# A Designed Minibinder on NapD, One Mutant at a Time

The target is the chaperone NapD from Halieaceae, shown here as a sequence that may be one domain of the protein.

Target sequence: MRLTRRALLRGDTAGGGVHISSLVVHCRPELIATIIPAIEALPDASVPEHSEAGKLVVLLETANEGAVMERISALEALSGVISVALVYHQIDDETETELETGSHE

The binder is a 72-residue helical minibinder.

Starting design: DFKEILMALFESILRAAKGGNPPKALALFPALMELFMEEEEGGEDEEEIEEFFEERFEQMEERIEELKKKKQ

Computed backbone of the complex, before any changes:
Amino acid sequence: MRLTRRALLRGDTAGGGVHISSLVVHCRPELIATIIPAIEALPDASVPEHSEAGKLVVLLETANEGAVMERISALEALSGVISVALVYHQIDDETETELETGSHE
Amino acid sequence: DFKEILMALFESILRAAKGGNPPKALALFPALMELFMEEEEGGEDEEEIEEFFEERFEQMEERIEELKKKKQ
């Protein structure tokens, strides 16, 4: 029953859009200061926020879905990273897209 | 207070969306909620926080759609 959220929020436009994804990376809390720069060294990755418990919000801007998966794998390989969870993924297309979102009533 | 922190984050995300990055703002909000829901892992406030999140997320979606329409 769990559907992906990306299909509900905006119409996915195939082709030339940028894939925007947010991840939650859980790491050892004592390694936060080391892991954040390692994440930001990846292309198109940034860490806008984190918690003292070792949860990091990672924002990815990639050219395609394969790059998203590649970045997730790279993050999982970092020493001190316990898990990586994809939270949100959409394709951002400069072209306006209209999407009907099921019944309103 | 966790609710006040969440409102400040919500306003910051909306400000970023108004600055021309609505898809980034929409992507960030669920991830930020995951961070703060972990800190409130006690059970007592979990339902209240989830309802607060869903209500604000819907408002954010509507607001972002209006902002995107204006930028066009």

NapD chaperones are known for binding the signal peptide of the nitrate reductase NapA. The site studied here is mostly a strand surface. Ile20, Val57, Leu59, Val87 and Tyr88 offer nonpolar contact, Lys55 and Glu61 add opposite charges, and a loop from Pro48 to Glu52 borders the patch.

In the starting model, the binder's helix 2 does the work. Its Leu28 packs on target Pro48 and Leu59, its Ala27 sits against Tyr88 while its backbone hydrogen-bonds to Ser22, and its Glu38 forms a salt bridge with Lys55.

All structures and binding outcomes here were computed from modelled interfaces, not measured. Each mutant was compared with the reference, meaning the best design so far.

## 1. L28N, E38L and E61L

The first mutant combined L28N and E38L on helix 2 with E61L on helix 3. It scored below the reference, which stayed unchanged. Leu28 had covered target Pro48 and Leu59, and Glu38 had paired with Lys55; binder residue 61 had no steady contact. The mutant's modelled placement was unreliable, so its new contacts cannot be read. One likely factor is that uncharged Leu38 could not replace the salt bridge to Lys55.

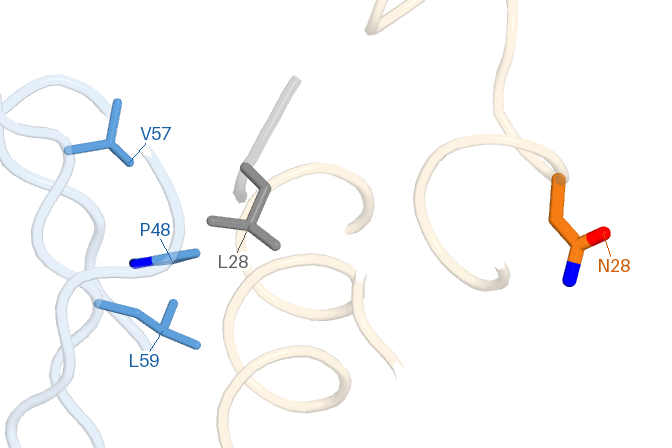
L28N near target residues Pro48, Val57 and Leu59, with the old side chain gray, the new one orange and the target blue, the mutant being laid onto the earlier pose. Dashes in these pictures mark polar contacts in a single prediction; the discussion ignores those that don't recur across predictions.

## 2. I5L, S12R and P23R

This mutant carried I5L and S12R on helix 1 and P23R at helix 2. Computed binding went up by a large margin, and all three mutations entered the reference. Leu5 now packed on target Glu49, His50 and Ser51. Arg12, where Ser12 had made no steady contact, formed a salt bridge with Glu49 and a side-chain hydrogen bond to the backbone of Pro48. Arg23 made only marginal contact with Ile20 and Asp92. The whole pose shifted, costing Lys24 its salt bridge to Glu61, so no single mutation can claim the gain. The new opposite-charge pairing at Glu49 probably helped.

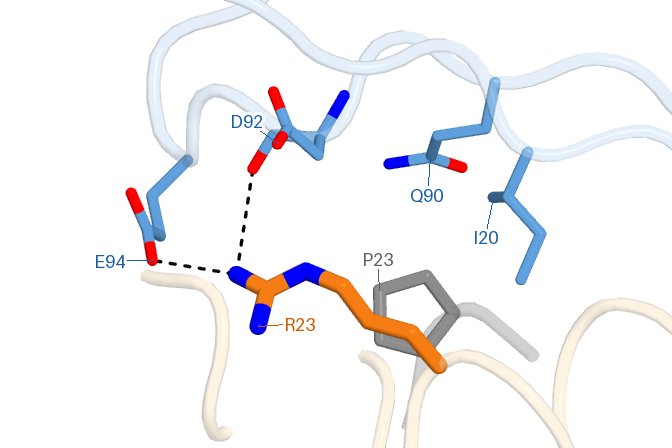
P23R near target residues Ile20, Gln90, Asp92 and Glu94.

## 3. L14V, K24R, L26I and E34Q

The next mutant joined L14V on helix 1 to K24R, L26I and E34Q on helix 2. Its predicted affinity was higher than the reference's, and the four mutations were carried forward. Ile26 packed on target Tyr88, which Leu26 had only grazed. Gln34 kept the contact with Val87 and added Val24, while Arg24 still lay on Leu59. Residue 14 touched nothing steadily in either version. The salt bridge from Glu38 to Lys55 disappeared, yet the total still improved, perhaps because of the added nonpolar contact at Tyr88.

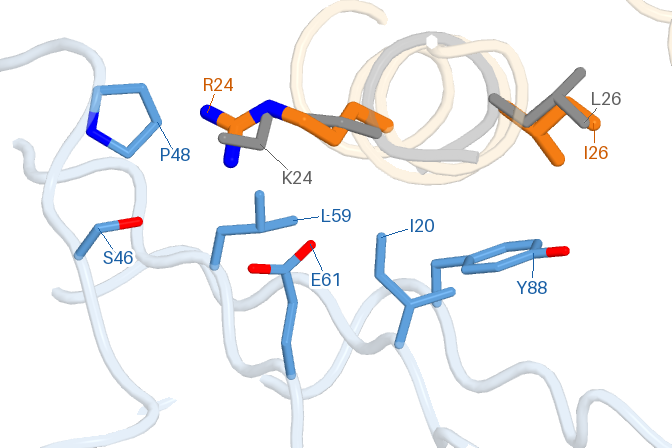
K24R and L26I near target residues Ile20, Ser46, Pro48, Leu59, Glu61 and Tyr88.

## 4. R23H, P30A, A31V and E66R

Three mutations on helix 2, R23H, P30A and A31V, were combined with E66R on helix 3. The mutant scored below the reference and was set aside. In the reference, Arg23 had packed on target Asp92 and formed a salt bridge with it; His23 instead packed on Ile20 and hydrogen-bonded to Gln90. Ala30 still met Tyr88, and Val31 made firmer contact than Ala31 with Ser22, Val57 and Val87. Elsewhere, Phe2 and Leu35 lost their packing on Lys55, although Glu38 regained its salt bridge there. These mixed exchanges do not explain the drop.

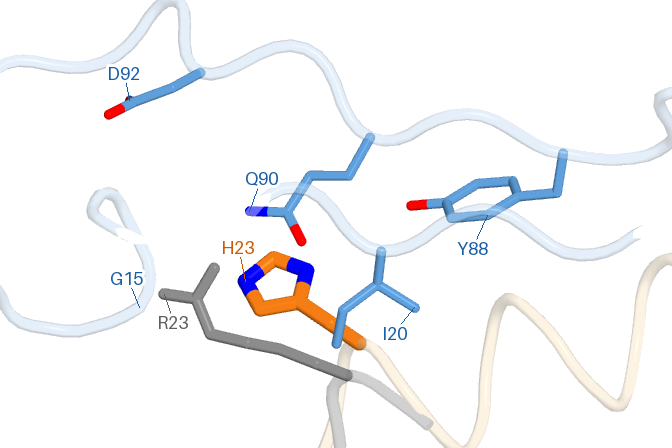
R23H near target residues Gly15, Ile20, Tyr88, Gln90 and Asp92.

## 5. L9S and A27E

Here L9S on helix 1 was paired with A27E on helix 2. Predicted affinity was far lower, so the reference held. Leu9 had packed on target Glu49 and Val57. Ala27 had rested on Ile20 and Tyr88, with its backbone hydrogen-bonded to Ser22. The model gave no dependable placement for the mutant. A plausible reason is that both mutations put polar side chains where nonpolar ones had met the target, but the pair cannot be separated.

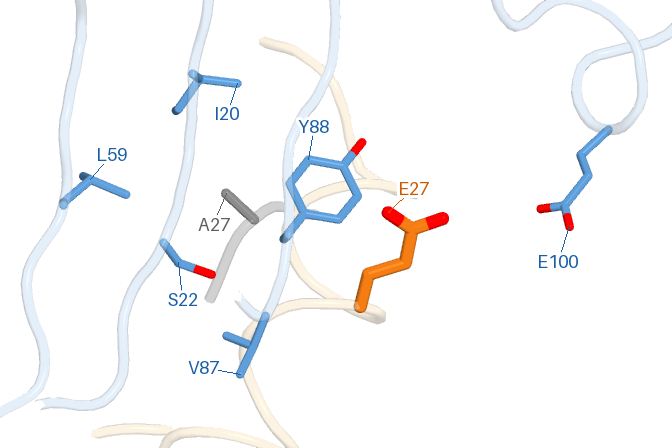
A27E near target residues Ile20, Ser22, Leu59, Val87, Tyr88 and Glu100, with the mutant laid onto the earlier pose.

## 6. A8M, A27R and K71Q

This mutant brought together A8M on helix 1, A27R on helix 2 and K71Q on helix 3. Computed binding went down sharply, and nothing was kept. Ala8 had only brushed target Glu49, and Lys71 had only brushed Gln90 and Asp92. Ala27 was the well-placed residue of the three, against Ile20 and Tyr88. With no trustworthy pose to inspect, the cause stays open, though a long, charged Arg27 seems a poor replacement for a small nonpolar side chain.

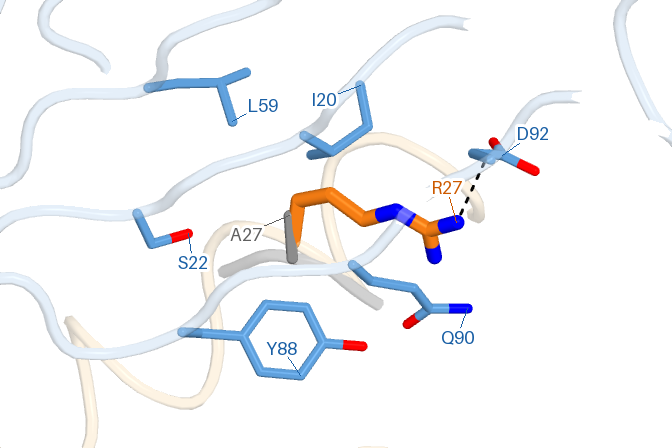
A27R near target residues Ile20, Ser22, Leu59, Tyr88, Gln90 and Asp92.

## 7. A27S, L28I, Q34G and Q72E

A27S, L28I and Q34G changed helix 2, while Q72E changed the tail. The result was again far below the reference, which remained in place. Ala27 had its usual contacts with target Ile20, Ser22 and Tyr88; Leu28 lightly touched Pro48, Val57 and Leu59; Gln34 packed on Val24 and Val87. Gln72 had no steady contact. The modelled interface was too uncertain to show what replaced them. Gly34 may have hurt by removing a contacting side chain, but four mutations came together.

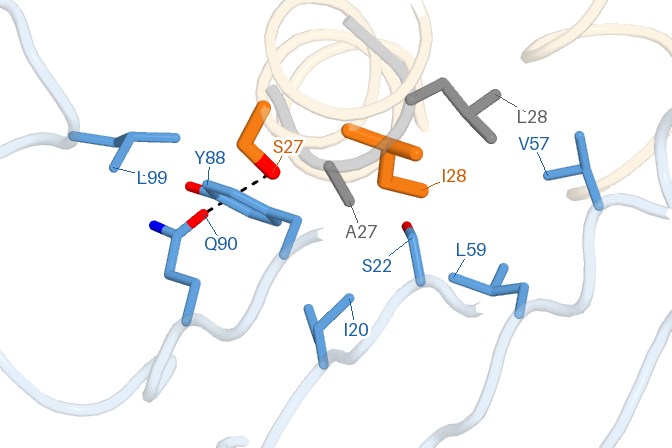
A27S and L28I near target residues Ile20, Ser22, Val57, Leu59, Tyr88, Gln90 and Leu99.

## 8. R12N, R24W, L35M and E38D

The mutations were R12N on helix 1 with R24W, L35M and E38D on helix 2. Predicted affinity fell a long way, and the reference was retained. Arg12 had held target Glu49 by a salt bridge and the Pro48 backbone by a hydrogen bond. Arg24 had packed on Leu59, Leu35 on Val24 and Lys55, and Glu38 had hydrogen-bonded to His26. No clear arrangement emerged for the mutant. Neutral Asn12 could not form the salt bridge to Glu49, which may be part of the loss.

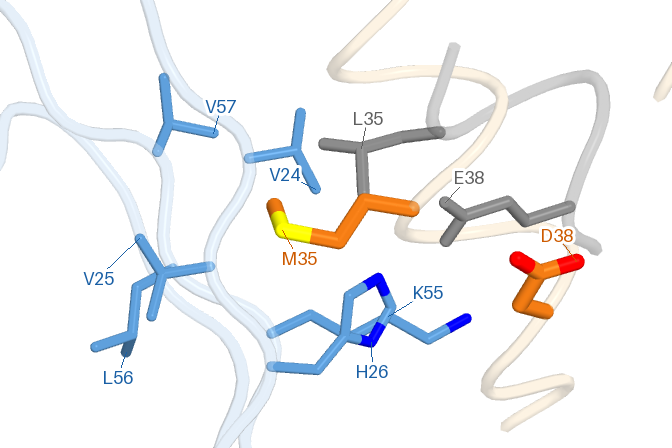
L35M and E38D near target residues Val24, Val25, His26, Lys55, Leu56 and Val57, with the mutant laid onto the earlier pose.

## 9. L9F and Q72N

L9F altered helix 1 and Q72N the tail. The mutant scored far below the reference and was dropped. This time a pose could be examined, and it had shifted: Phe9 had lost Leu9's packing on target Glu49 and Val57. Leu5 let go of Glu49 and His50, and Phe2 of Lys55. Gains by Arg24 at Glu61, Leu28 at Pro48 and Ala31 at Val57 did not compensate. Residue 72 touched nothing steadily before or after, so the larger aromatic ring at position 9 is the likelier culprit, though not an isolated one.

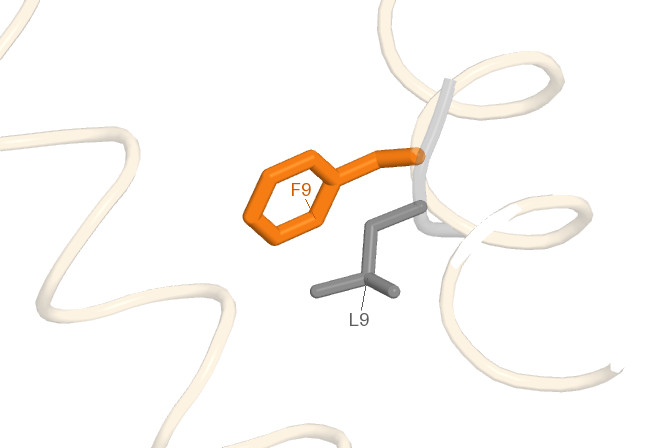
L9F with the old binder laid onto the new pose, where no target residue is close enough to be drawn.

## 10. A8I, R23F and L28G

A8I on helix 1 accompanied R23F and L28G on helix 2. Computed binding dropped heavily, leaving the reference as it was. Arg23 had formed a salt bridge with target Asp92, while Ala8 and Leu28 made lighter contacts, with Glu49 and with Pro48, Val57 and Leu59 respectively. The mutant's placement could not be trusted. Gly28 has no side chain to cover the nonpolar surface and tends to loosen a helix, which offers one possible reason.

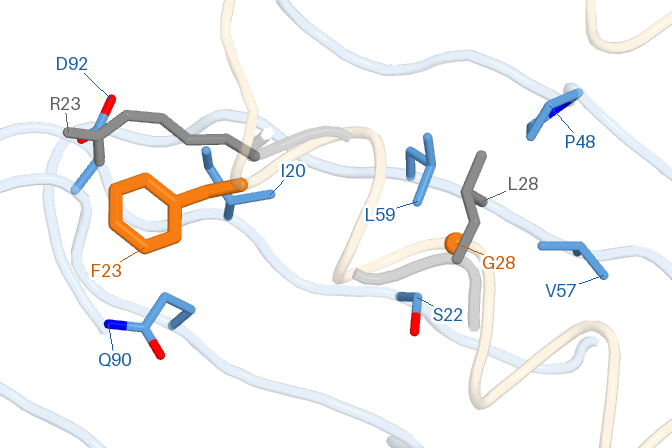
R23F and L28G near target residues Ile20, Ser22, Pro48, Val57, Leu59, Gln90 and Asp92.

## 11. R23K, I26F, Q34I and E38S

All four mutations, R23K, I26F, Q34I and E38S, lay on helix 2. Predicted affinity was much lower, and none was adopted. They replaced Arg23 at target Asp92, Ile26 at Tyr88, Gln34 at Val24 and Val87, and Glu38 at His26. Lys23 kept the positive charge, so loss of charge there cannot be the explanation. Ser38, shorter and uncharged, may have been a weaker partner for this polar corner, but the model resolved no interface that could test the idea.

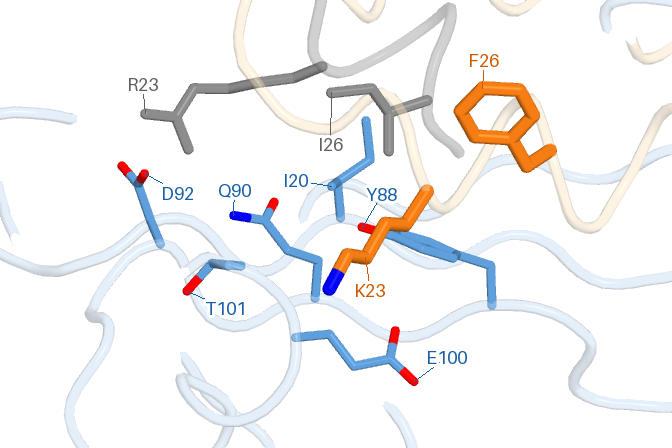
R23K and I26F near target residues Ile20, Tyr88, Gln90, Asp92, Glu100 and Thr101, with the mutant laid onto the earlier pose.

## 12. D1R, L5Q and A27Y

D1R at the N-terminus and L5Q on helix 1 were tested with A27Y on helix 2. The mutant scored far lower than the reference, which carried on unchanged. Asp1 had packed on target Glu52 and hydrogen-bonded to its backbone, Leu5 had covered Glu49, His50 and Ser51, and Ala27 had sat on Ile20 and Tyr88. The new contacts could not be determined. Tyr27 is much bulkier than Ala27 and may not have fitted, but the other two mutations could also have contributed.

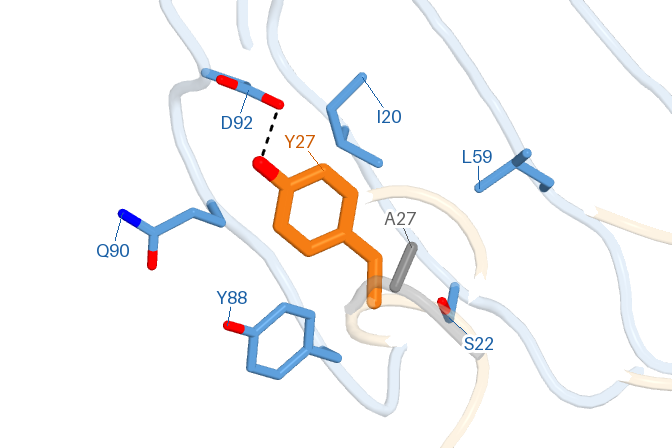
A27Y near target residues Ile20, Ser22, Leu59, Tyr88, Gln90 and Asp92.

## 13. R12K, R23V and L28Y

R12K changed helix 1, and R23V and L28Y changed helix 2. Computed binding went down by a wide margin; the reference survived. Arg12 had engaged target Glu49 and the Pro48 backbone, Arg23 had paired with Asp92, and Leu28 had lightly touched Pro48, Val57 and Leu59. Again the pose was unreliable. Lys12 retained its charge, but Val23 could offer neither a charge nor a side-chain hydrogen bond, a possible contributor to the loss.

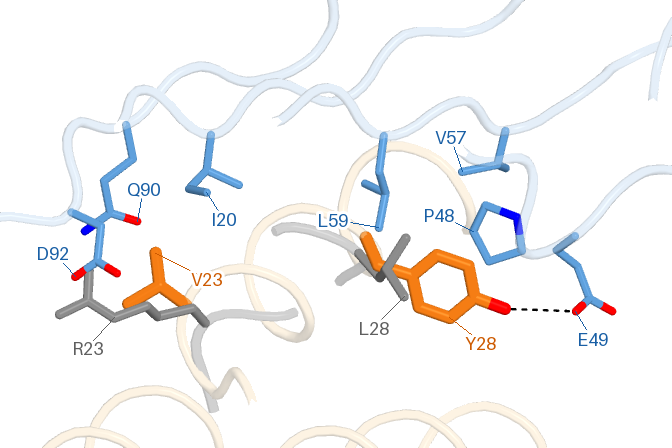
R23V and L28Y near target residues Ile20, Pro48, Glu49, Val57, Leu59, Gln90 and Asp92.

## 14. Q34V and K71P

Q34V on helix 2 was combined with K71P near the end of helix 3. Predicted affinity was essentially level with the reference, so neither mutation was carried forward. Val34 kept its packing on target Val87 but lost Val24, and Pro71 lost Lys71's faint contact with Gln90 and Asp92. Arg23 left Asp92 and hydrogen-bonded to the Val18 backbone, while Glu38 regained its salt bridge to Lys55. These gains and losses may roughly have cancelled.

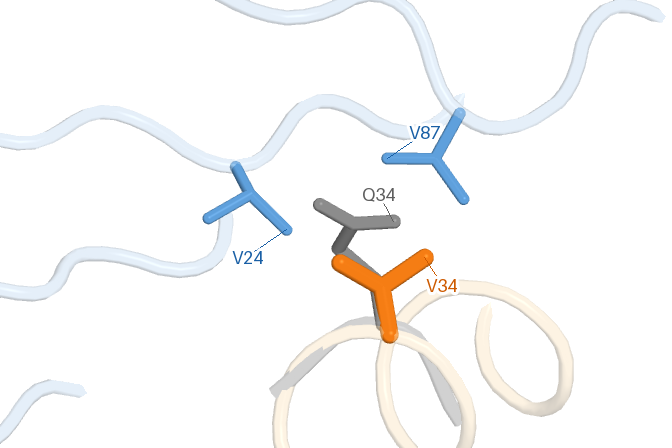
Q34V near target residues Val24 and Val87.

## 15. D1S and K71M

D1S at the N-terminus came with K71M on helix 3. The mutant scored above the reference, and both mutations were kept. Asp1's side-chain hydrogen bond to the backbone of target Glu52 gave way to one from Ser1's own backbone to Glu52. Met71 made no steady contact. Glu38 again bridged to Lys55, while Arg23 lost its packing on Asp92. Removing a negative charge beside Glu52 may have eased repulsion, but K71M was not tested separately.

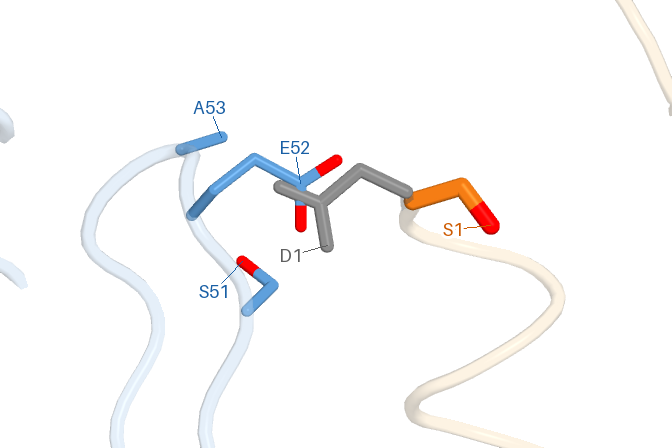
D1S near target residues Ser51, Glu52 and Ala53.

## 16. N21H and F53L

N21H in a loop was paired with F53L on helix 3. Predicted affinity was lower, and the reference stood. Neither position steadily touched the target in either version. Other residues nevertheless lost contacts: Gln34 with target Val24, Leu35 with Lys55, and Glu38 with His26. Those losses fit the decline, but the contacts do not show how the two mutations caused them.

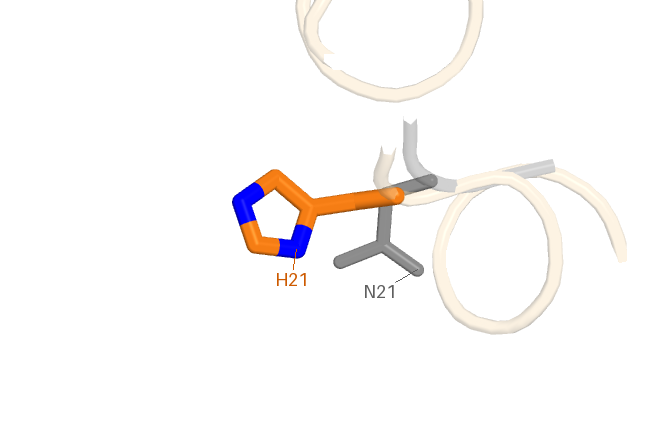
N21H, where no target residue is close enough to be drawn.

## The final design

The best design overall was the D1S and K71M mutant, predicted to bind far better than the start.

Final design: SFKELLMALFERIVRAAKGGNPRRAIALFPALMQLFMEEEEGGEDEEEIEEFFEERFEQMEERIEELKKKMQ

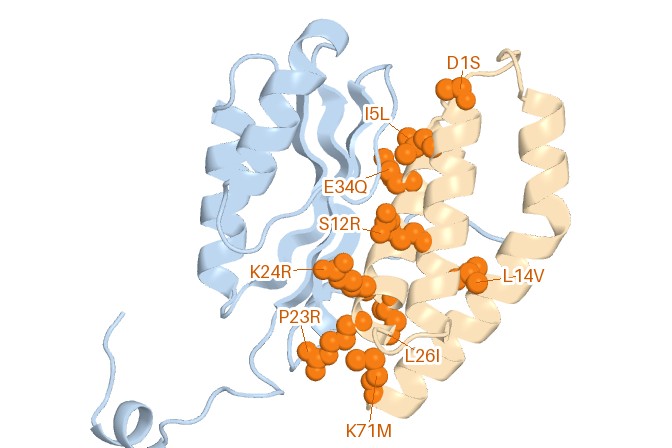
The whole final complex, with the target pale blue, the binder pale orange and the side chains that differ from the start shown as orange spheres.

## What this target wants from a binder

The predictions favor a nonpolar helix 2 flanked by well-placed charges. Position 27 appears to need a small, nonpolar residue: Ala27 fits against target Ile20 and Tyr88, and every mutant with Glu, Arg, Ser or Tyr there scored far lower. Leu28 suits Leu59; Asn, Ile, Gly and Tyr all appeared in losing mutants. Ile26 is favored beside Tyr88. On helix 1, Leu5 and Leu9 cover the Glu49 region, and neither Ser nor Phe worked at position 9. Most of these tests were bundled, so they are warnings rather than proofs.

Charge matters at the edges. Arg12 matches Glu49, Arg24 reaches Leu59 and Glu61, and Glu38 serves His26 and Lys55. Shortening or neutralizing Glu38 never accompanied a gain. Arg23 is also favored, but its partner can change from Asp92 to the Val18 backbone, so that salt bridge does not look essential. Position 34 is more forgiving, with Gln and Val nearly equivalent in their tested settings.

The predictions advise against polar or bulky replacements at Ala27, glycine within helix 2, and casual changes to Arg12 or Leu9. They also suggest checking residues away from the interface, since changing them can accompany lost contacts elsewhere.